# Recognizing a helical surface of YabA with a minibinder

An extended helix offers a binder no deep pocket. Recognition must be assembled along its length, by covering exposed hydrocarbon without burying polar groups that lack partners. This was the problem posed by the N-terminal region of YabA, the replication initiation control protein of Streptococcus gordonii.

Target sequence: MDKREIFDALDDFSQNLMLTLAEVEAIKKNLKSVIEENTVLRLENDKLRERLGEVEKTGPSKGGGQGRENLERIYLDGFHICTDFYGQRRDNDEEECAFCNELLFRE

Starting minibinder, 68 residues: DLAEILEELRSLRARNERQARRVLRLLAELAEENGGSPALVRIRARFRAVYRRDDASLRELIRIVEAA

Co-folded model of the target and the binder:
């Protein structure tokens, strides 16, 4: 085997890596656009659910109790409420998120 | 030494496969959470094609080094 063949093959692979990087960056940009569009739709759904919750909940709640109760409901529905993963669906049915639990029970 | 280079290339290939499998799984889960969004399905297919092209190039490099 000619050692020049190995170096030529490494050069070809290096050029392919540059193309791969450019394509992955394009994929990331496209994914970001799709996620941003879906986030708008989710926020509209949350507003509709909040309005339905207000109709069923009569009377104002004072202090942070209502806020904690709402966060607890979101968590029990299977979503994160911690700052790192807020609004993301929890992956493990058996494991609770320590960061979410810390927020729920700190006070 | 060519044996060390070959082992490093094979290790790189194994790591790339694990990373690609994880990304493909996460993209499939995201598409499912969004009702099978055609845009997300196309994004996953595009990433798979990029991975396969890259893996084919790496496999050829490994074959050339093996022949040395």
């Amino acid at each position: 085997m000619d050692k020049r063949e190995i170096f030529d093959a490494l050069d070809d692979f290096s050029q392919n890596l540059m193309l791969t990087l450019a394509e992955v960056e394009a994929i990331k940009k496209n994914l970001k656009s799709v996620i941003e569009e879906n986030t708008v739709l989710r926020l509209e759904n949350d507003k509709l659910r909040e309005r339905l919750g207000e109709v069923e909940k009569t009377g104002p709640s004072k202090g942070g109790g209502q806020g904690r109760e709402n966060l607890e409901r979101i968590y029990l529905d299977g979503f994160h409420i911690c700052t790192d993963f807020y609004g993301q669906r929890r992956d493990n049915d058996e494991e609770e998120c320590a960061f979410c639990n810390e927020l729920l029970f700190r006070e | 030494d060519l044996a060390e280079i070959l082992e490093e290339l094979r290790s790189l290939r194994a790591r790339n496969e694990r990373q690609a499998r994880r990304v493909l799984r996460l993209l499939a889960e995201l598409a499912e959470e969004n009702g099978g969004s055609p845009a997300l399905v196309r994004i996953r297919a595009r990433f798979r094609a990029v991975y396969r092209r890259d893996d084919a190039s790496l496999r050829e490099l490994i074959r050339i080094v093996e022949a040395a």

All structures and outcomes described here were computed predictions, not measurements.

## Design 1: N34M, I43M, V50I and L58I

After N34M, I43M, V50I and L58I, the predicted affinity was slightly higher. The starting binder could not be placed reliably, whereas this one lay along the target helix. M34, on binder helix 1, met target I35 and N38. On helix 2, M43 settled among target I27, N30, L31 and V34, I50 lay against target T20 and E23, and I58 covered target F13.

Flexible methionines plausibly suited the largely aliphatic patch, although no single change could be credited. This design became the reference, the best so far and the basis for further changes.

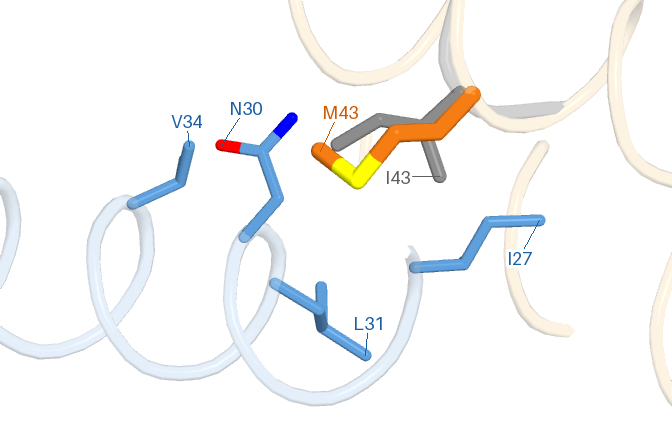
I43M beside target I27, N30, L31 and V34, with the old binder laid onto the new pose, the old side chain gray, the new one orange and target residues blue. Here and below, any dashes link polar atoms that lie close in one sampled model; a bond that most other predictions lack is treated as absent in the text.

## Design 2: I5L

In this binder, I5L boosted predicted binding. On helix 1, isoleucine had made no consistent target contact, while leucine just reached target I6. So light a touch explained little, and leucine's greater preference for helices may have contributed. The design became the reference.

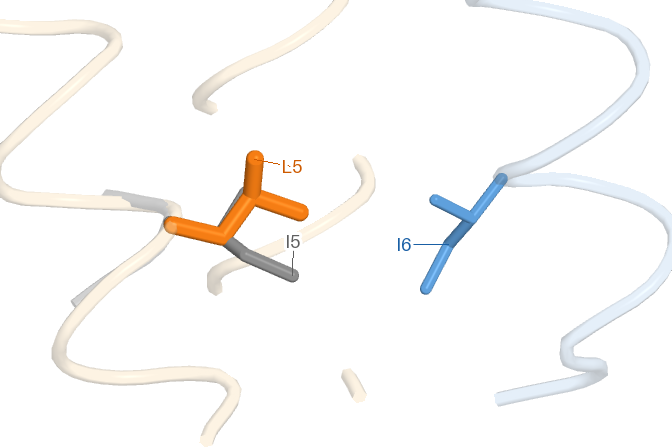
I5L beside target I6.

## Design 3: N16M, E33D and R46Q

Once N16M, E33D and R46Q were introduced, the modelled interaction strengthened slightly. On helix 1, M16 grazed target F13, where asparagine had made no lasting contact, and the shorter D33 gave up a faint contact with target R42. On helix 2, Q46 rested against target I27 as arginine had. Extra nonpolar cover for the aromatic ring may have helped, but the changes were not separated. All three entered the reference.

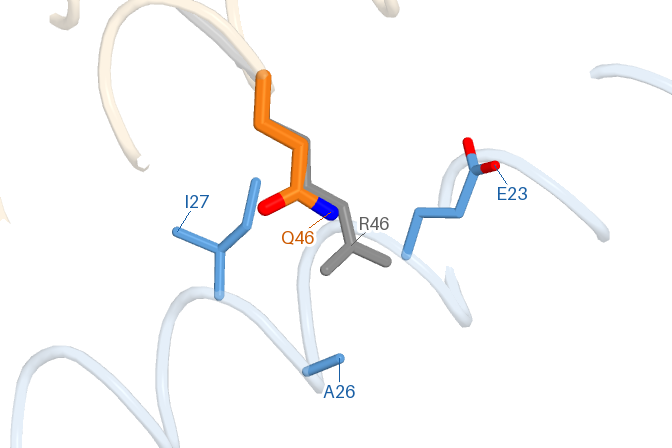
R46Q beside target E23, A26 and I27.

## Design 4: A39I, R53L, I58Y and L61W

After A39I, R53L, I58Y and L61W, all on helix 2, the predicted affinity was far lower, and no reliable binding geometry remained. In the reference, A39 had brushed target V34, I58 had met target F13, and L61 had covered target A9, L10 and F13. R53 had formed hydrogen bonds to target N16 and T20 and a salt bridge to target E23.

Leucine could supply none of these polar bonds, and two large rings may have crowded target F13. The reference was retained.

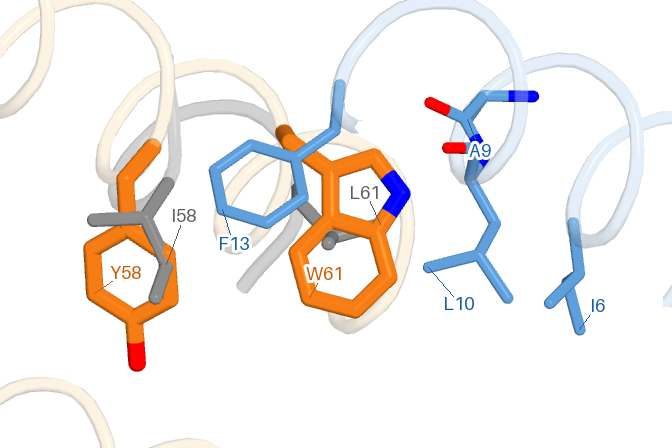
L61W and I58Y beside target I6, A9, L10 and F13.

## Design 5: Q19T, F47Y and I64L

In this binder, Q19T, F47Y and I64L hardly altered predicted binding. Position 19 on helix 1 stayed out of contact, and Y47 on helix 2 met target I27 as phenylalanine had. Near the end of that helix, position 64 exchanged target E5 and I6 for target M1.

Elsewhere, the binder's D33 backbone gained a hydrogen bond to target R42 and its P38 reached target F105, while its D54 lost packing against target T20. Gains and losses may have cancelled, and the changes were not kept.

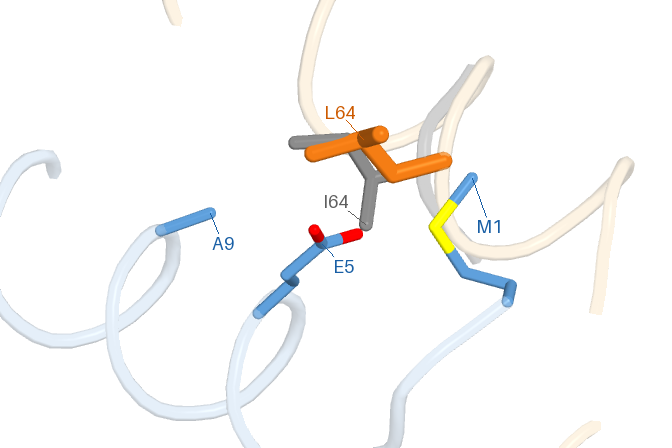
I64L beside target M1, E5 and A9, with the old binder superimposed on the new pose.

## Design 6: M16I, I50H, I58M and I64H

Once M16I, I50H, I58M and I64H were introduced, the modelled interaction weakened sharply, and the binder's placement became uncertain. M16 and I58 had both contacted target F13, I50 had lain against target T20 and E23, and I64 against target E5 and I6. Polar histidine rings may have been poor substitutes for two packed isoleucines, though any of the four changes could have been responsible. The reference stood.

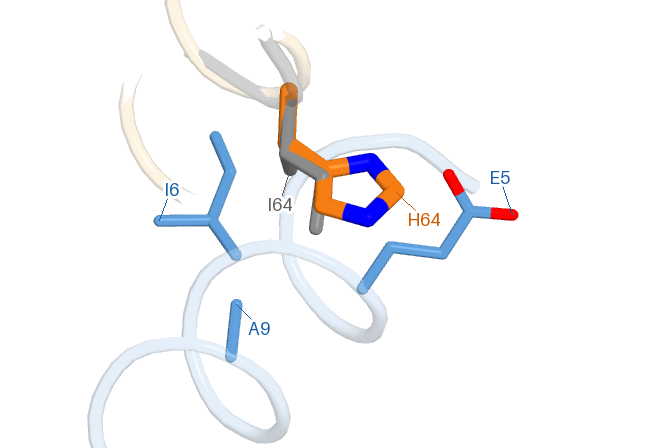
I64H beside target E5, I6 and A9, with the old binder superimposed on the new pose.

## Design 7: A68R

After A68R, the predicted affinity was about the same. The binder's terminal alanine had lightly touched target I6, whereas arginine lay against target M1 and hydrogen-bonded to its backbone. Binder E32 and D33 also gained contacts, but L40 and F47 parted from target V34 and I27, respectively. New contacts at the edges apparently only offset the lost hydrophobic packing, and the change was dropped.

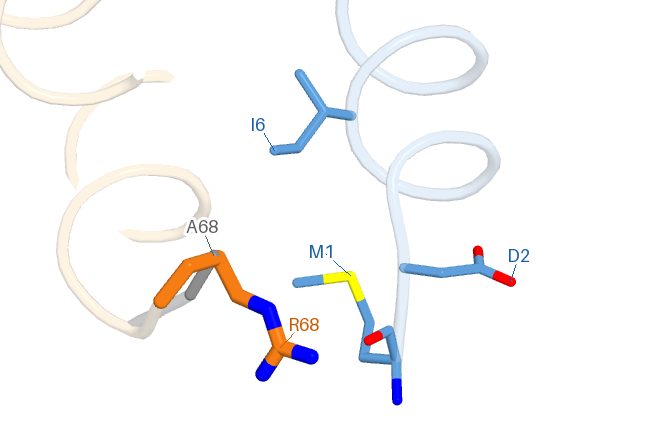
A68R beside target M1, D2 and I6, with the old binder superimposed on the new pose.

## Design 8: I64L

In this binder, I64L alone reduced predicted binding. Leucine kept contact with target E5 but lost target I6. Binder L61 and D54 also lost packing against target F13 and T20, respectively, although binder L2 and D33 found new partners. Moving the side-chain branch may have disturbed the seating of helix 2, a cost not evident alongside the other changes of design 5. The reference kept isoleucine.

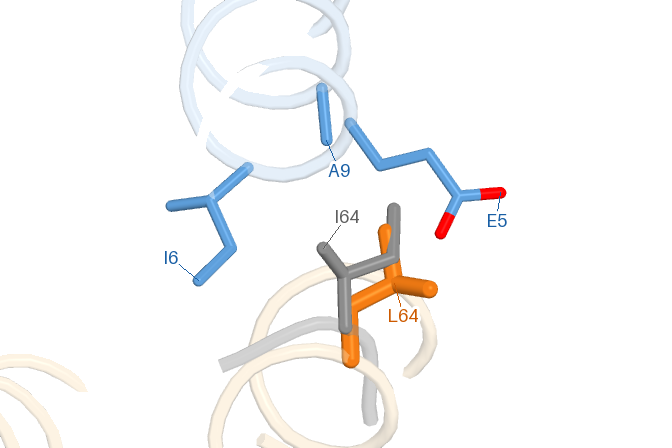
I64L beside target E5, I6 and A9, with the old binder superimposed on the new pose.

## Design 9: L2F, L40W, D54I and L61W

Once L2F, L40W, D54I and L61W were introduced, the computed interaction weakened greatly, leaving no dependable model of the complex. L2 had skimmed target I6, L40 had met target V34, and L61 had covered target A9, L10 and F13. D54 had hydrogen-bonded to target N16 and T20, which an isoleucine side chain cannot do.

As in design 4, added aromatic bulk coincided with the removal of a polar partner, so the two effects could not be distinguished. None of the changes was kept.

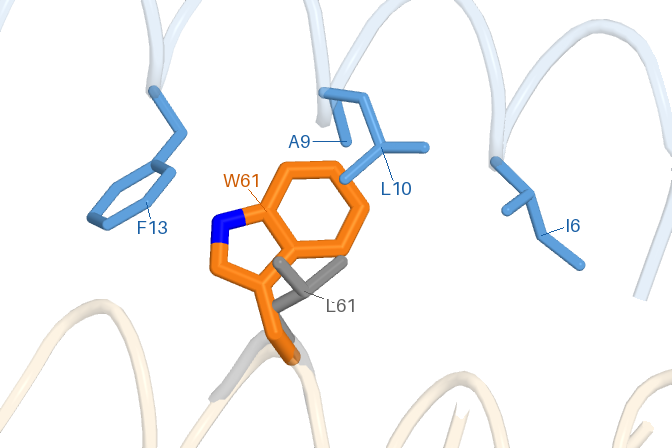
L61W beside target I6, A9, L10 and F13, with the old binder superimposed on the new pose.

## Design 10: E29D and L61P

After E29D and L61P, the predicted affinity was higher. Position 29 on helix 1 had no regular target contact in either form. P61 retained target A9 and L10 but no longer reached target F13, while binder L2 gained contact with target M1 and binder S57 with target N16.

Proline usually disrupts helices because it lacks a backbone amide hydrogen. Here its compact ring may have let neighbouring residues approach the target, although a contribution from D29 could not be excluded. This design became the reference.

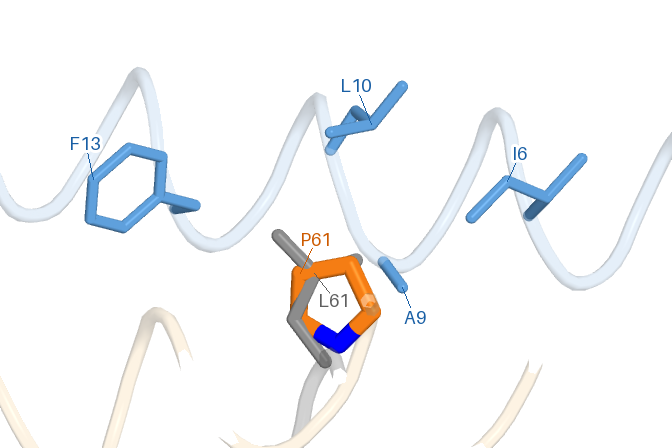
L61P beside target I6, A9, L10 and F13.

## Design 11: R53S

In this binder, R53S reduced predicted binding. Serine preserved a hydrogen bond to target N16 but lost the bond to target T20, the packing against target L19 and the salt bridge to target E23. A new salt bridge between binder D33 and target R42 evidently did not compensate. Arginine's reach and positive charge probably both mattered, and R53 was retained.

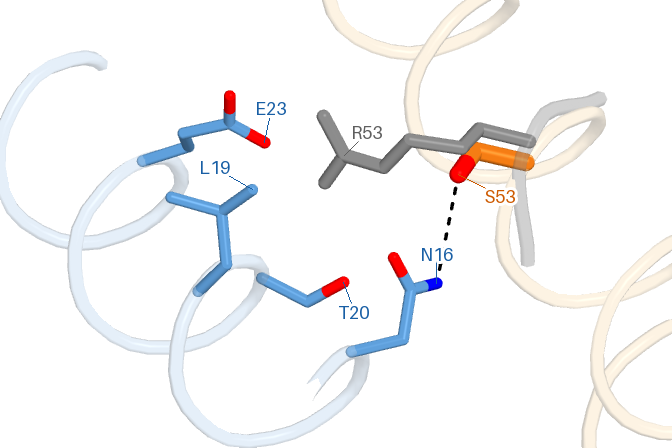
R53S beside target N16, L19, T20 and E23.

## Design 12: I64L

Once I64L was introduced into the reference carrying P61, the modelled interaction persisted essentially unaltered. Isoleucine had touched target M1, E5 and I6, and leucine kept the latter two. Retaining target I6 might explain the contrast with design 8, but design 5 had lost that contact without a net penalty. The effect thus seemed to depend on the surrounding sequence, and the change was not adopted.

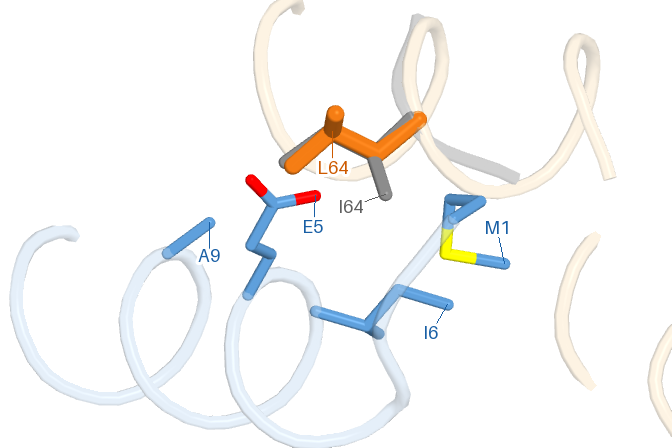
I64L beside target M1, E5, I6 and A9.

## Design 13: P61M

After P61M, the predicted affinity was far lower. Methionine reached target F13 as well as the A9 and L10 that proline had covered. However, binder L2, M16 and S57 lost their respective contacts with target M1, F13 and N16. The longer side chain may have gained its own contact at its neighbours' expense, an interpretation consistent with the leucine and tryptophan designs. P61 stayed.

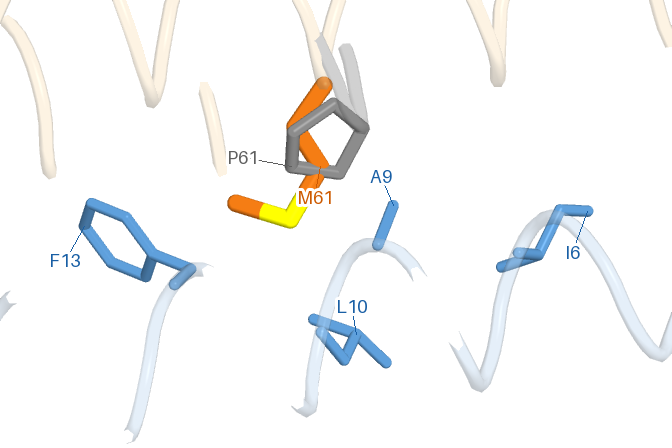
P61M beside target I6, A9, L10 and F13.

## Design 14: L12I

In this binder, L12I did not appreciably alter predicted binding. Leucine on helix 1 had rested against target F13, whereas isoleucine made no persistent contact. Binder S57 also left that ring, and binder M34 reached target Y86. The contacts did not clearly explain this tolerance, and the reference was unchanged.

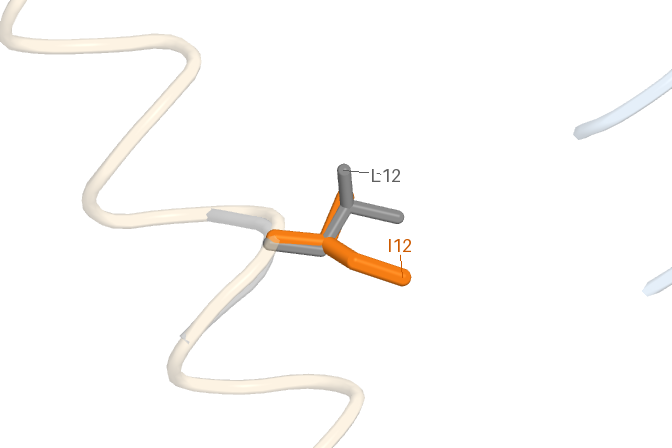
L12I, with the old binder superimposed on the new pose and no target residue close enough to be drawn.

## What the site asked of a binder

Design 10 was the best overall. Its predicted binding was far better than that of the start, though its interface was modelled with only moderate confidence.

Final sequence: DLAELLEELRSLRARMERQARRVLRLLADLAEDMGGSPALVRMRAQFRAIYRRDDASIREPIRIVEAA

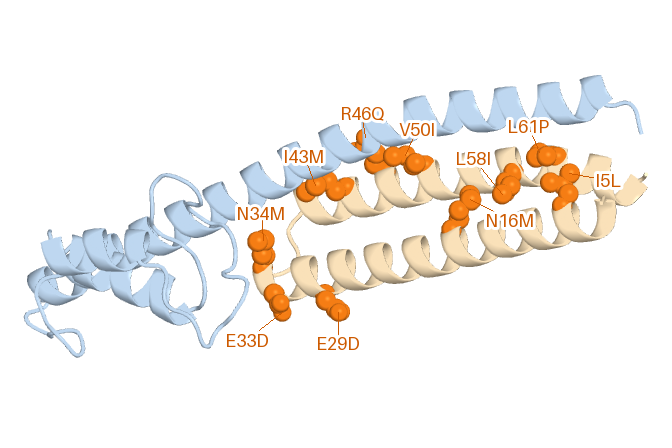
The final complex, with the target pale blue, the binder pale orange and side chains that differ from the start shown as orange spheres.

The predictions favored two hydrophobic regions flanking a polar centre, with helix 2 carrying most of the interface. At one end, the binder's nonpolar L27, L30, M34, L40, M43 and F47 covered target I27, L31, V34 and I35. In the centre, beside the aliphatic I50, binder R53 and D54 hydrogen-bonded to target N16 and T20. The long, cationic arginine also paired with target E23 and was preferred to serine.

At the other end, binder L12, M16 and I58 gathered around target F13, compact P61 faced target A9 and L10, and I64 and V65 covered target I6. Leucine was favored at binder position 5, while at position 64 it never improved on isoleucine.

The predictions argued against shortening R53 or replacing P61 with a long side chain. They also disfavored combinations that put histidines in packed aliphatic positions, or that added large aromatic rings while removing central hydrogen bonds.